# An antibody Fv against a Bacteroidota CoA-binding protein

A tyrosine on one of the target's helices, surrounded by the antibody's light-chain loops, is the landmark of this site. The target is a CoA-binding protein from Bacteroidota, or possibly one domain of it. All structures and binding effects here are model predictions, and experiments might show otherwise.

Target sequence: MRESKRTLVIGATPKPERYAYMATEMLHDFGHEVIPYGIKKGAIGEFTILNEWPTDDNFDTITLYINPNIQENFYDRILALKPNRIIFNPGTENLVLTKMAQSQNIVTLEACTLVLLRTNQY

Starting Fv: VH: QVQLVESGGGVVQPGRSLRLSCAASGFTFSSYGMHWVRQAPGKGLEWVAVILVVKNNKYSVDSVKGRFTISRDNSKNTLFLQMNSLRAEDTAVYYCAKDLEASSVFKYMDVWGQGTTVTVSS VL: QSVLTQPPSVSAAPGQKVTISCSGSSSLFEFGFVSWYQQLPGTAPKLLIYDVSKRPSGIPDRFSGSKSGTSTTLGITGLQTGDEADYYCGTLDLMTADLVFGGGTKLTVL

Predicted starting complex, target first:
Amino acid sequence: MRESKRTLVIGATPKPERYAYMATEMLHDFGHEVIPYGIKKGAIGEFTILNEWPTDDNFDTITLYINPNIQENFYDRILALKPNRIIFNPGTENLVLTKMAQSQNIVTLEACTLVLLRTNQY
Amino acid sequence: QVQLVESGGGVVQPGRSLRLSCAASGFTFSSYGMHWVRQAPGKGLEWVAVILVVKNNKYSVDSVKGRFTISRDNSKNTLFLQMNSLRAEDTAVYYCAKDLEASSVFKYMDVWGQGTTVTVSS
Amino acid sequence: QSVLTQPPSVSAAPGQKVTISCSGSSSLFEFGFVSWYQQLPGTAPKLLIYDVSKRPSGIPDRFSGSKSGTSTTLGITGLQTGDEADYYCGTLDLMTADLVFGGGTKLTVL
Repeated sequence: MRESKRTLVIGATPKPERYAYMATEMLHDFGHEVIPYGIKKGAIGEFTILNEWPTDDNFDTITLYINPNIQENFYDRILALKPNRIIFNPGTENLVLTKMAQSQNIVTLEACTLVLLRTNQY
Repeated sequence: QVQLVESGGGVVQPGRSLRLSCAASGFTFSSYGMHWVRQAPGKGLEWVAVILVVKNNKYSVDSVKGRFTISRDNSKNTLFLQMNSLRAEDTAVYYCAKDLEASSVFKYMDVWGQGTTVTVSS
Repeated sequence: QSVLTQPPSVSAAPGQKVTISCSGSSSLFEFGFVSWYQQLPGTAPKLLIYDVSKRPSGIPDRFSGSKSGTSTTLGITGLQTGDEADYYCGTLDLMTADLVFGGGTKLTVL
């Protein structure tokens, strides 16, 4: 049985040329439960972009498509979700959030979600 | 210092198989991703495949998928490329290359071998 | 067909400066995984530039790299006859996980 890694995609957008859009679709195609979250309204295929912060979720992974300045508004909320892993996609690397997450035994990874999926590293 | 030495090239008929080897020395082989890159006569470079530090974490270009298999034996510091169902267009010098970073992410190839020649002709 | 486009050749006199361009879609260069490789005649490629503009140990500072929009550029100053080689740009295509190379540029030092 294949294990789904329930994933919150932060920085989702309805623009199909953006990496967060592609990551949402690829996570689903690879058998992962995916929740796209962002400030932009719309959909990614059949997934409606969540505009309100999830409150009681059992996420395995949070994958970030927001820059470090925007991330500052999310530190406490991200850590309160207690994910097993946070992925910092290119352009989102943040030493402050990394150290905070590591102090709570959350695995942090600087990588591209699409590459991790295609190379069987997810 | 860091050295990569390829072997196993030769002249074979279409449809046959070859196995290339790359002997590594001068670095902690098990800590780095490894690549195969080929160059057809008079042509440019073409990336073929990568294998990361976990041996099941590997990926290859579409034109060789299903025919070529990259593998590694960390106990022998050796990278392999098993090439099956060879075609005339696989004729090239095959280089092995070390990824620059000691991580599961692959981007840059800092050390290259001198290459081994594969010729596929009837 | 490469998704990265380079001029097939460039030339300049010894002591001069030359630039070699590498063009592609904006998504290929958005996050700066650009590398440049030198291939001297009859030899294996050698990494000159990584991460757009960083030089590995042993590469002189007369080799430089930069990025702008849909292109990246290798700069070589103080040209020497020993710089005569093929030069390849490379990047990681984040959509496919393929490492991709440009078609190469032959530098002639006249």

Numbering is sequential along each chain rather than by an antibody scheme. The light chain covers target Tyr19 and the Pro90–Gly91 loop, while the heavy chain meets target Arg118, Thr119 and Gln121. Each mutant is compared with its parent, the best design so far.

## The CDR3 loops and CDR-H2

Consider light-chain Leu94 to Phe, in CDR-L3, where the leucine rests against target Tyr19 and Cys112. Predicted affinity is sharply lowered relative to the parent. The mutant cannot be placed reliably on the target, perhaps because the ring is too bulky for this spot.

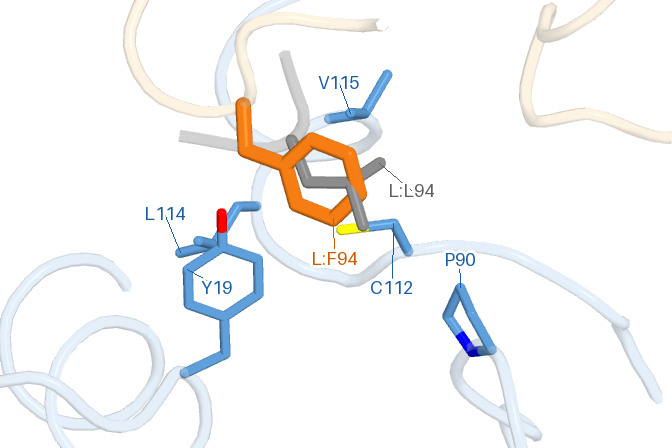
Light-chain Leu94 to Phe, with the old side chain gray, the new one orange, and target residues including Tyr19 and Cys112 blue. Each close-up shows one of several predicted models, with close polar atoms joined by dashes; only those that persist from model to model count as bonds in the text.

Heavy-chain Ser104 to Asn alters a CDR-H3 residue whose backbone hydrogen-bonds to target Gln121. The predicted effect on binding is a reduction. No dependable complex emerges, and since the original bond does not use the side chain, the cause is unclear.

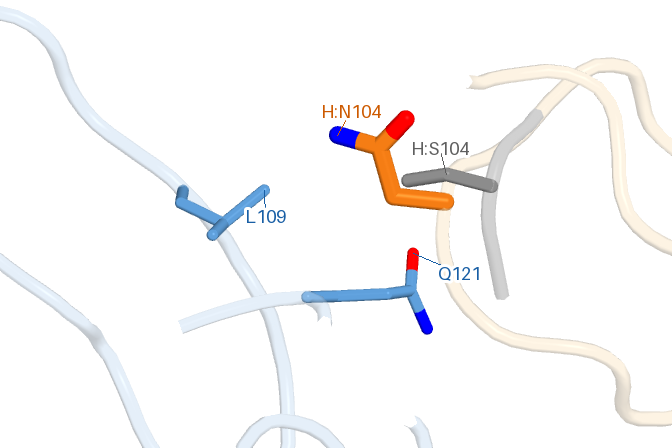
Heavy-chain Ser104 to Asn, with target Leu109 and Gln121.

Heavy-chain Ser104 to Tyr puts an aromatic ring at that same contact with target Gln121. The computed verdict is an equivalent binder, and the parent stays. The backbone bond survives and the tyrosine reaches target Leu109, but heavy-chain Tyr59 loses contact with target Arg118. The gain and loss may cancel.

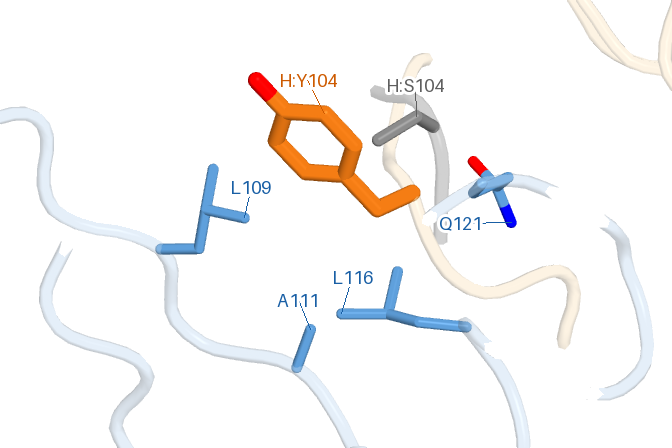
Heavy-chain Ser104 to Tyr, with target Leu109, Ala111, Leu116 and Gln121.

Light-chain Ala97 to Met lengthens a CDR-L3 side chain nestled against target Val115 and Arg118. It makes for a much worse predicted binder, with no trustworthy binding geometry. Alanine's methyl group already reaches the target helix, so there is probably little room for more.

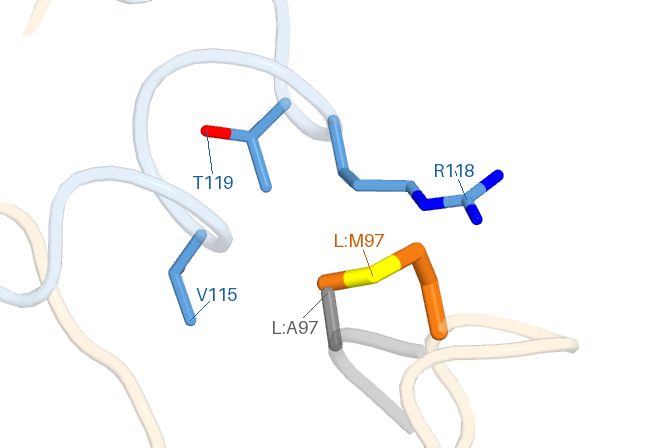
Light-chain Ala97 to Met, with target Val115, Arg118 and Thr119.

Take heavy-chain Phe106 to Trp, in CDR-H3, where the phenyl ring lies against target Thr119. Modelled affinity falls steeply. The mutant's placement is uncertain, but the larger indole plausibly does not fit where a single ring does.

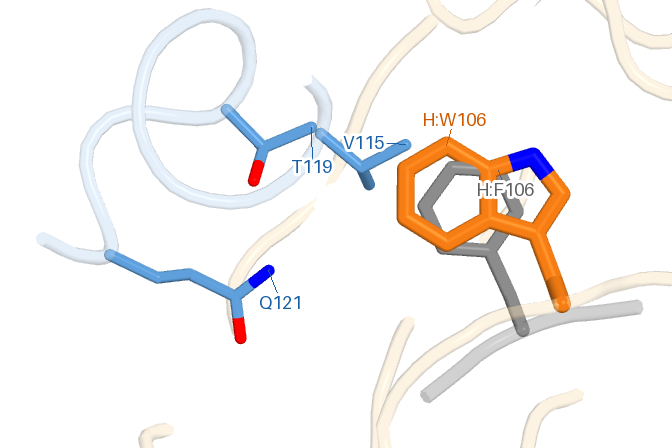
Heavy-chain Phe106 to Trp, with target Val115, Thr119 and Gln121.

Heavy-chain Tyr59 to Phe removes the hydroxyl from a CDR-H2 residue touching target Arg118 and Thr119. The effect on predicted binding is a large reduction, and the complex is no longer modelled with confidence. The hydroxyl may suit these polar neighbours, though the parent shows no hydrogen bond from it to the target that would explain the loss.

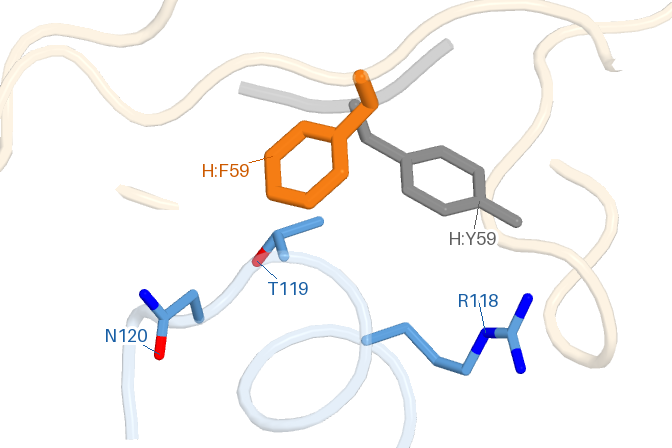
Heavy-chain Tyr59 to Phe, with target Arg118, Thr119 and Asn120.

## CDR-L1 at the target's proline–glycine loop

Light-chain Phe31 to Met puts a flexible chain in place of a ring that contacts target Tyr19, Pro90 and Gly91. The computed verdict is a severely impaired binder with no reliable docking. Flat rings sit well against proline and the exposed backbone of glycine, and methionine probably cannot supply that surface.

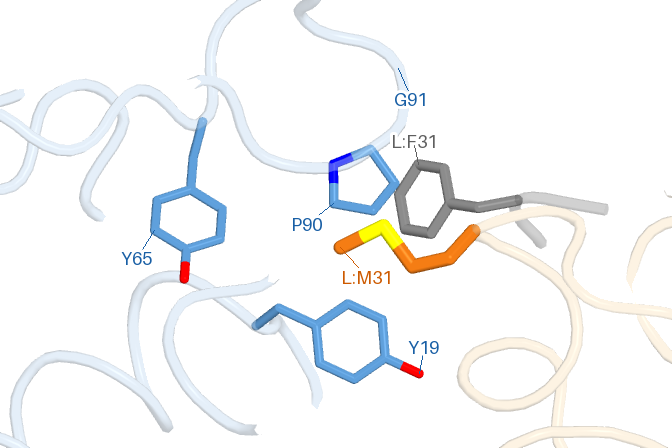
Light-chain Phe31 to Met, with target Tyr19, Tyr65, Pro90 and Gly91.

Light-chain Phe31 to Leu offers the same target residues a branched aliphatic group. This gives a far weaker predicted binder, again without a settled position. Hydrophobicity alone appears insufficient here.

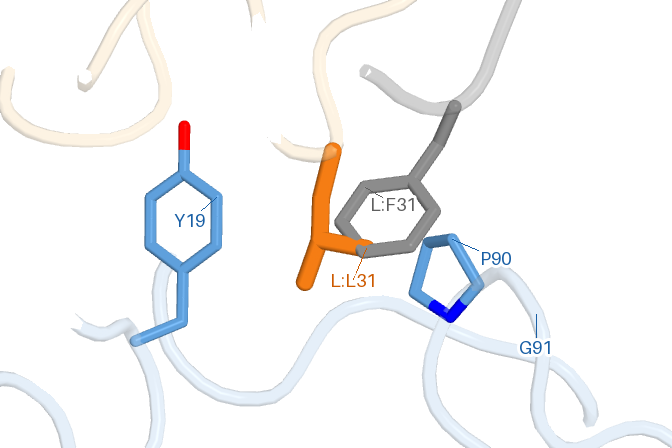
Light-chain Phe31 to Leu, with target Tyr19, Pro90 and Gly91.

## The CDR3 loops along the target helices

Consider heavy-chain Val105 to Leu, in CDR-H3, where the valine only grazes target Glu110. Predicted affinity is greatly raised, and this mutant becomes the parent. The leucine settles against target Val115. Its extra carbon likely lets an underused position reach a nonpolar partner on the helix.

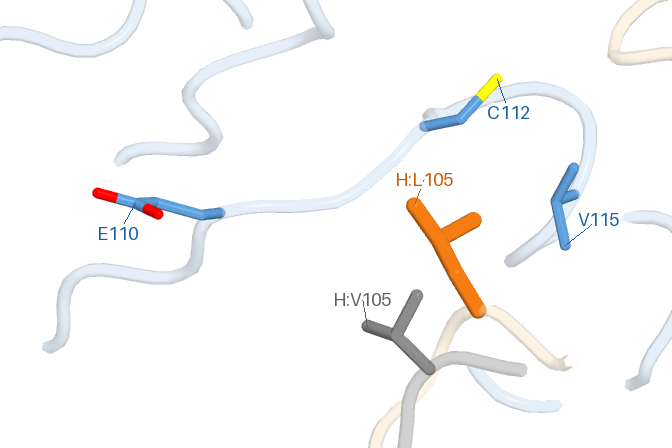
Heavy-chain Val105 to Leu, with target Glu110, Cys112 and Val115.

Light-chain Met95 to Ile changes a CDR-L3 residue that touches target Tyr19 and Met22 and hydrogen-bonds through its backbone to target Arg118. The predicted effect on binding is an improvement, and the mutation is carried forward alongside heavy-chain Leu105. Isoleucine keeps the same contacts, so they do not explain the gain. Its more rigid, beta-branched side chain may give up less freedom on binding.

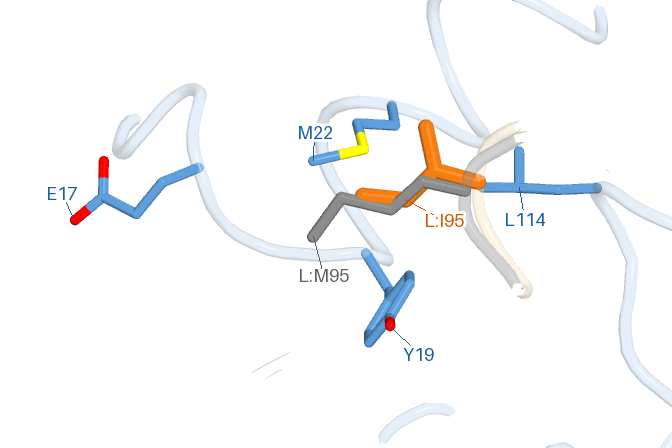
Light-chain Met95 to Ile, with target Glu17, Tyr19, Met22 and Leu114.

Heavy-chain Phe106 to Leu removes a ring that, in this parent, touches both target Val115 and Thr119. The modelled verdict is a greatly impaired binder. Leucine holds no consistent contact with the target, and the CDR-H2 contacts change too. Heavy-chain Asn56 loses its backbone hydrogen bond to target Asn120, while heavy-chain Asn57 leaves target Gln121 and bonds to the backbone of target Asn120. With tryptophan also disfavored, the position seems to need phenylalanine's size and shape.

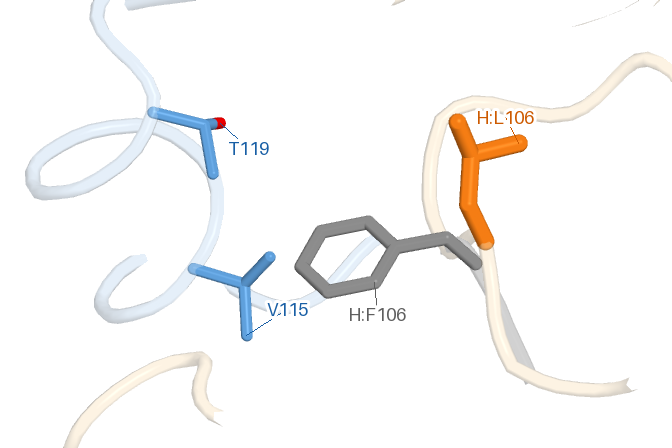
Heavy-chain Phe106 to Leu, with target Val115 and Thr119.

## CDR-L1 and CDR-H3 against the target loops

Light-chain Phe31 to Met is now made in the updated parent, where the ring still spans target Tyr19, Pro90 and Gly91. It makes for a much worse predicted binder. Methionine retains only Pro90, and heavy-chain Asn56 and Tyr59 lose their respective contacts with target Asn120 and Arg118. The gains elsewhere apparently cannot make up for the missing ring.

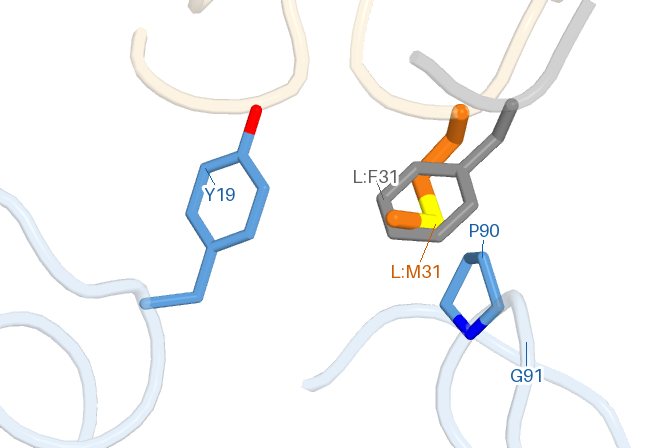
Light-chain Phe31 to Met, with target Tyr19, Pro90 and Gly91.

Take light-chain Phe31 to Val, which presents a much shorter side chain to that same patch. Computed affinity drops far below the parent's. Valine also reaches only target Pro90. Heavy-chain Leu105 picks up target Ala111, but heavy-chain Asn56 loses its bond to target Asn120. Together, the replacements suggest that bridging target Tyr19 and the proline–glycine loop takes a broad aromatic face.

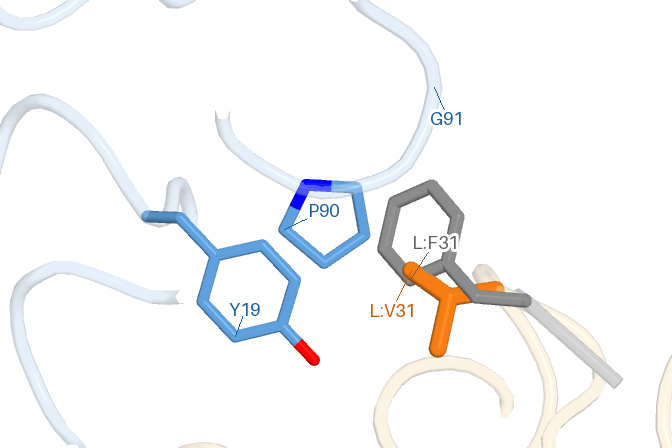
Light-chain Phe31 to Val, with target Tyr19, Pro90 and Gly91.

Heavy-chain Ser104 to Leu puts a nonpolar side chain on the residue whose backbone bonds to target Gln121. The effect on predicted binding is a reduction. The bond persists, the new leucine meets target Leu109, Ala111 and Leu116, and heavy-chain Leu105 also reaches target Ala111. These added contacts do not account for the loss, and they show that touching more of the target need not improve a design.

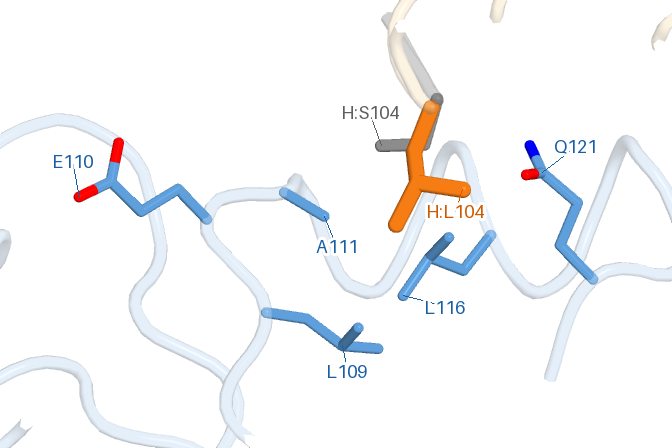
Heavy-chain Ser104 to Leu, with target Leu109, Ala111, Leu116 and Gln121.

## The whole interface

The best design carries heavy-chain Val105 to Leu and light-chain Met95 to Ile. It is predicted to bind far better than the starting Fv, and its interface is modelled with confidence.

Final Fv: VH: QVQLVESGGGVVQPGRSLRLSCAASGFTFSSYGMHWVRQAPGKGLEWVAVILVVKNNKYSVDSVKGRFTISRDNSKNTLFLQMNSLRAEDTAVYYCAKDLEASSLFKYMDVWGQGTTVTVSS VL: QSVLTQPPSVSAAPGQKVTISCSGSSSLFEFGFVSWYQQLPGTAPKLLIYDVSKRPSGIPDRFSGSKSGTSTTLGITGLQTGDEADYYCGTLDLITADLVFGGGTKLTVL

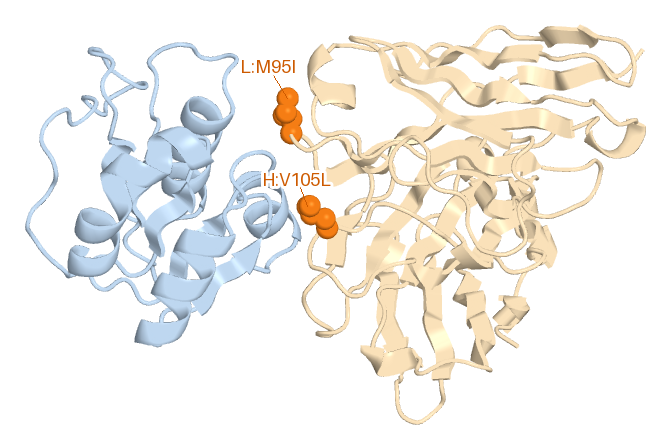
The final complex, with the target pale blue, the binder pale orange, and side chains that differ from the start as orange spheres.

Around target Tyr19, the predictions favor an aromatic ring at light-chain Phe31 that also covers target Pro90 and Gly91, together with branched aliphatic side chains at light-chain Leu94 and Ile95. Along the helix bearing target Val115, Arg118 and Thr119, they favor a small light-chain Ala97, the nonpolar reach of heavy-chain Leu105, a phenyl ring at heavy-chain Phe106, and heavy-chain Tyr59 with its hydroxyl. Heavy-chain position 104 holds target Gln121 through its backbone and accepts serine or tyrosine, while asparagine and leucine fare worse.

The predictions argue against trading the contact rings for aliphatic groups, or enlarging light-chain Leu94, light-chain Ala97 or heavy-chain Phe106. The largest predicted gain comes from modestly extending a side chain that has hardly any contact until it meets a hydrophobic partner.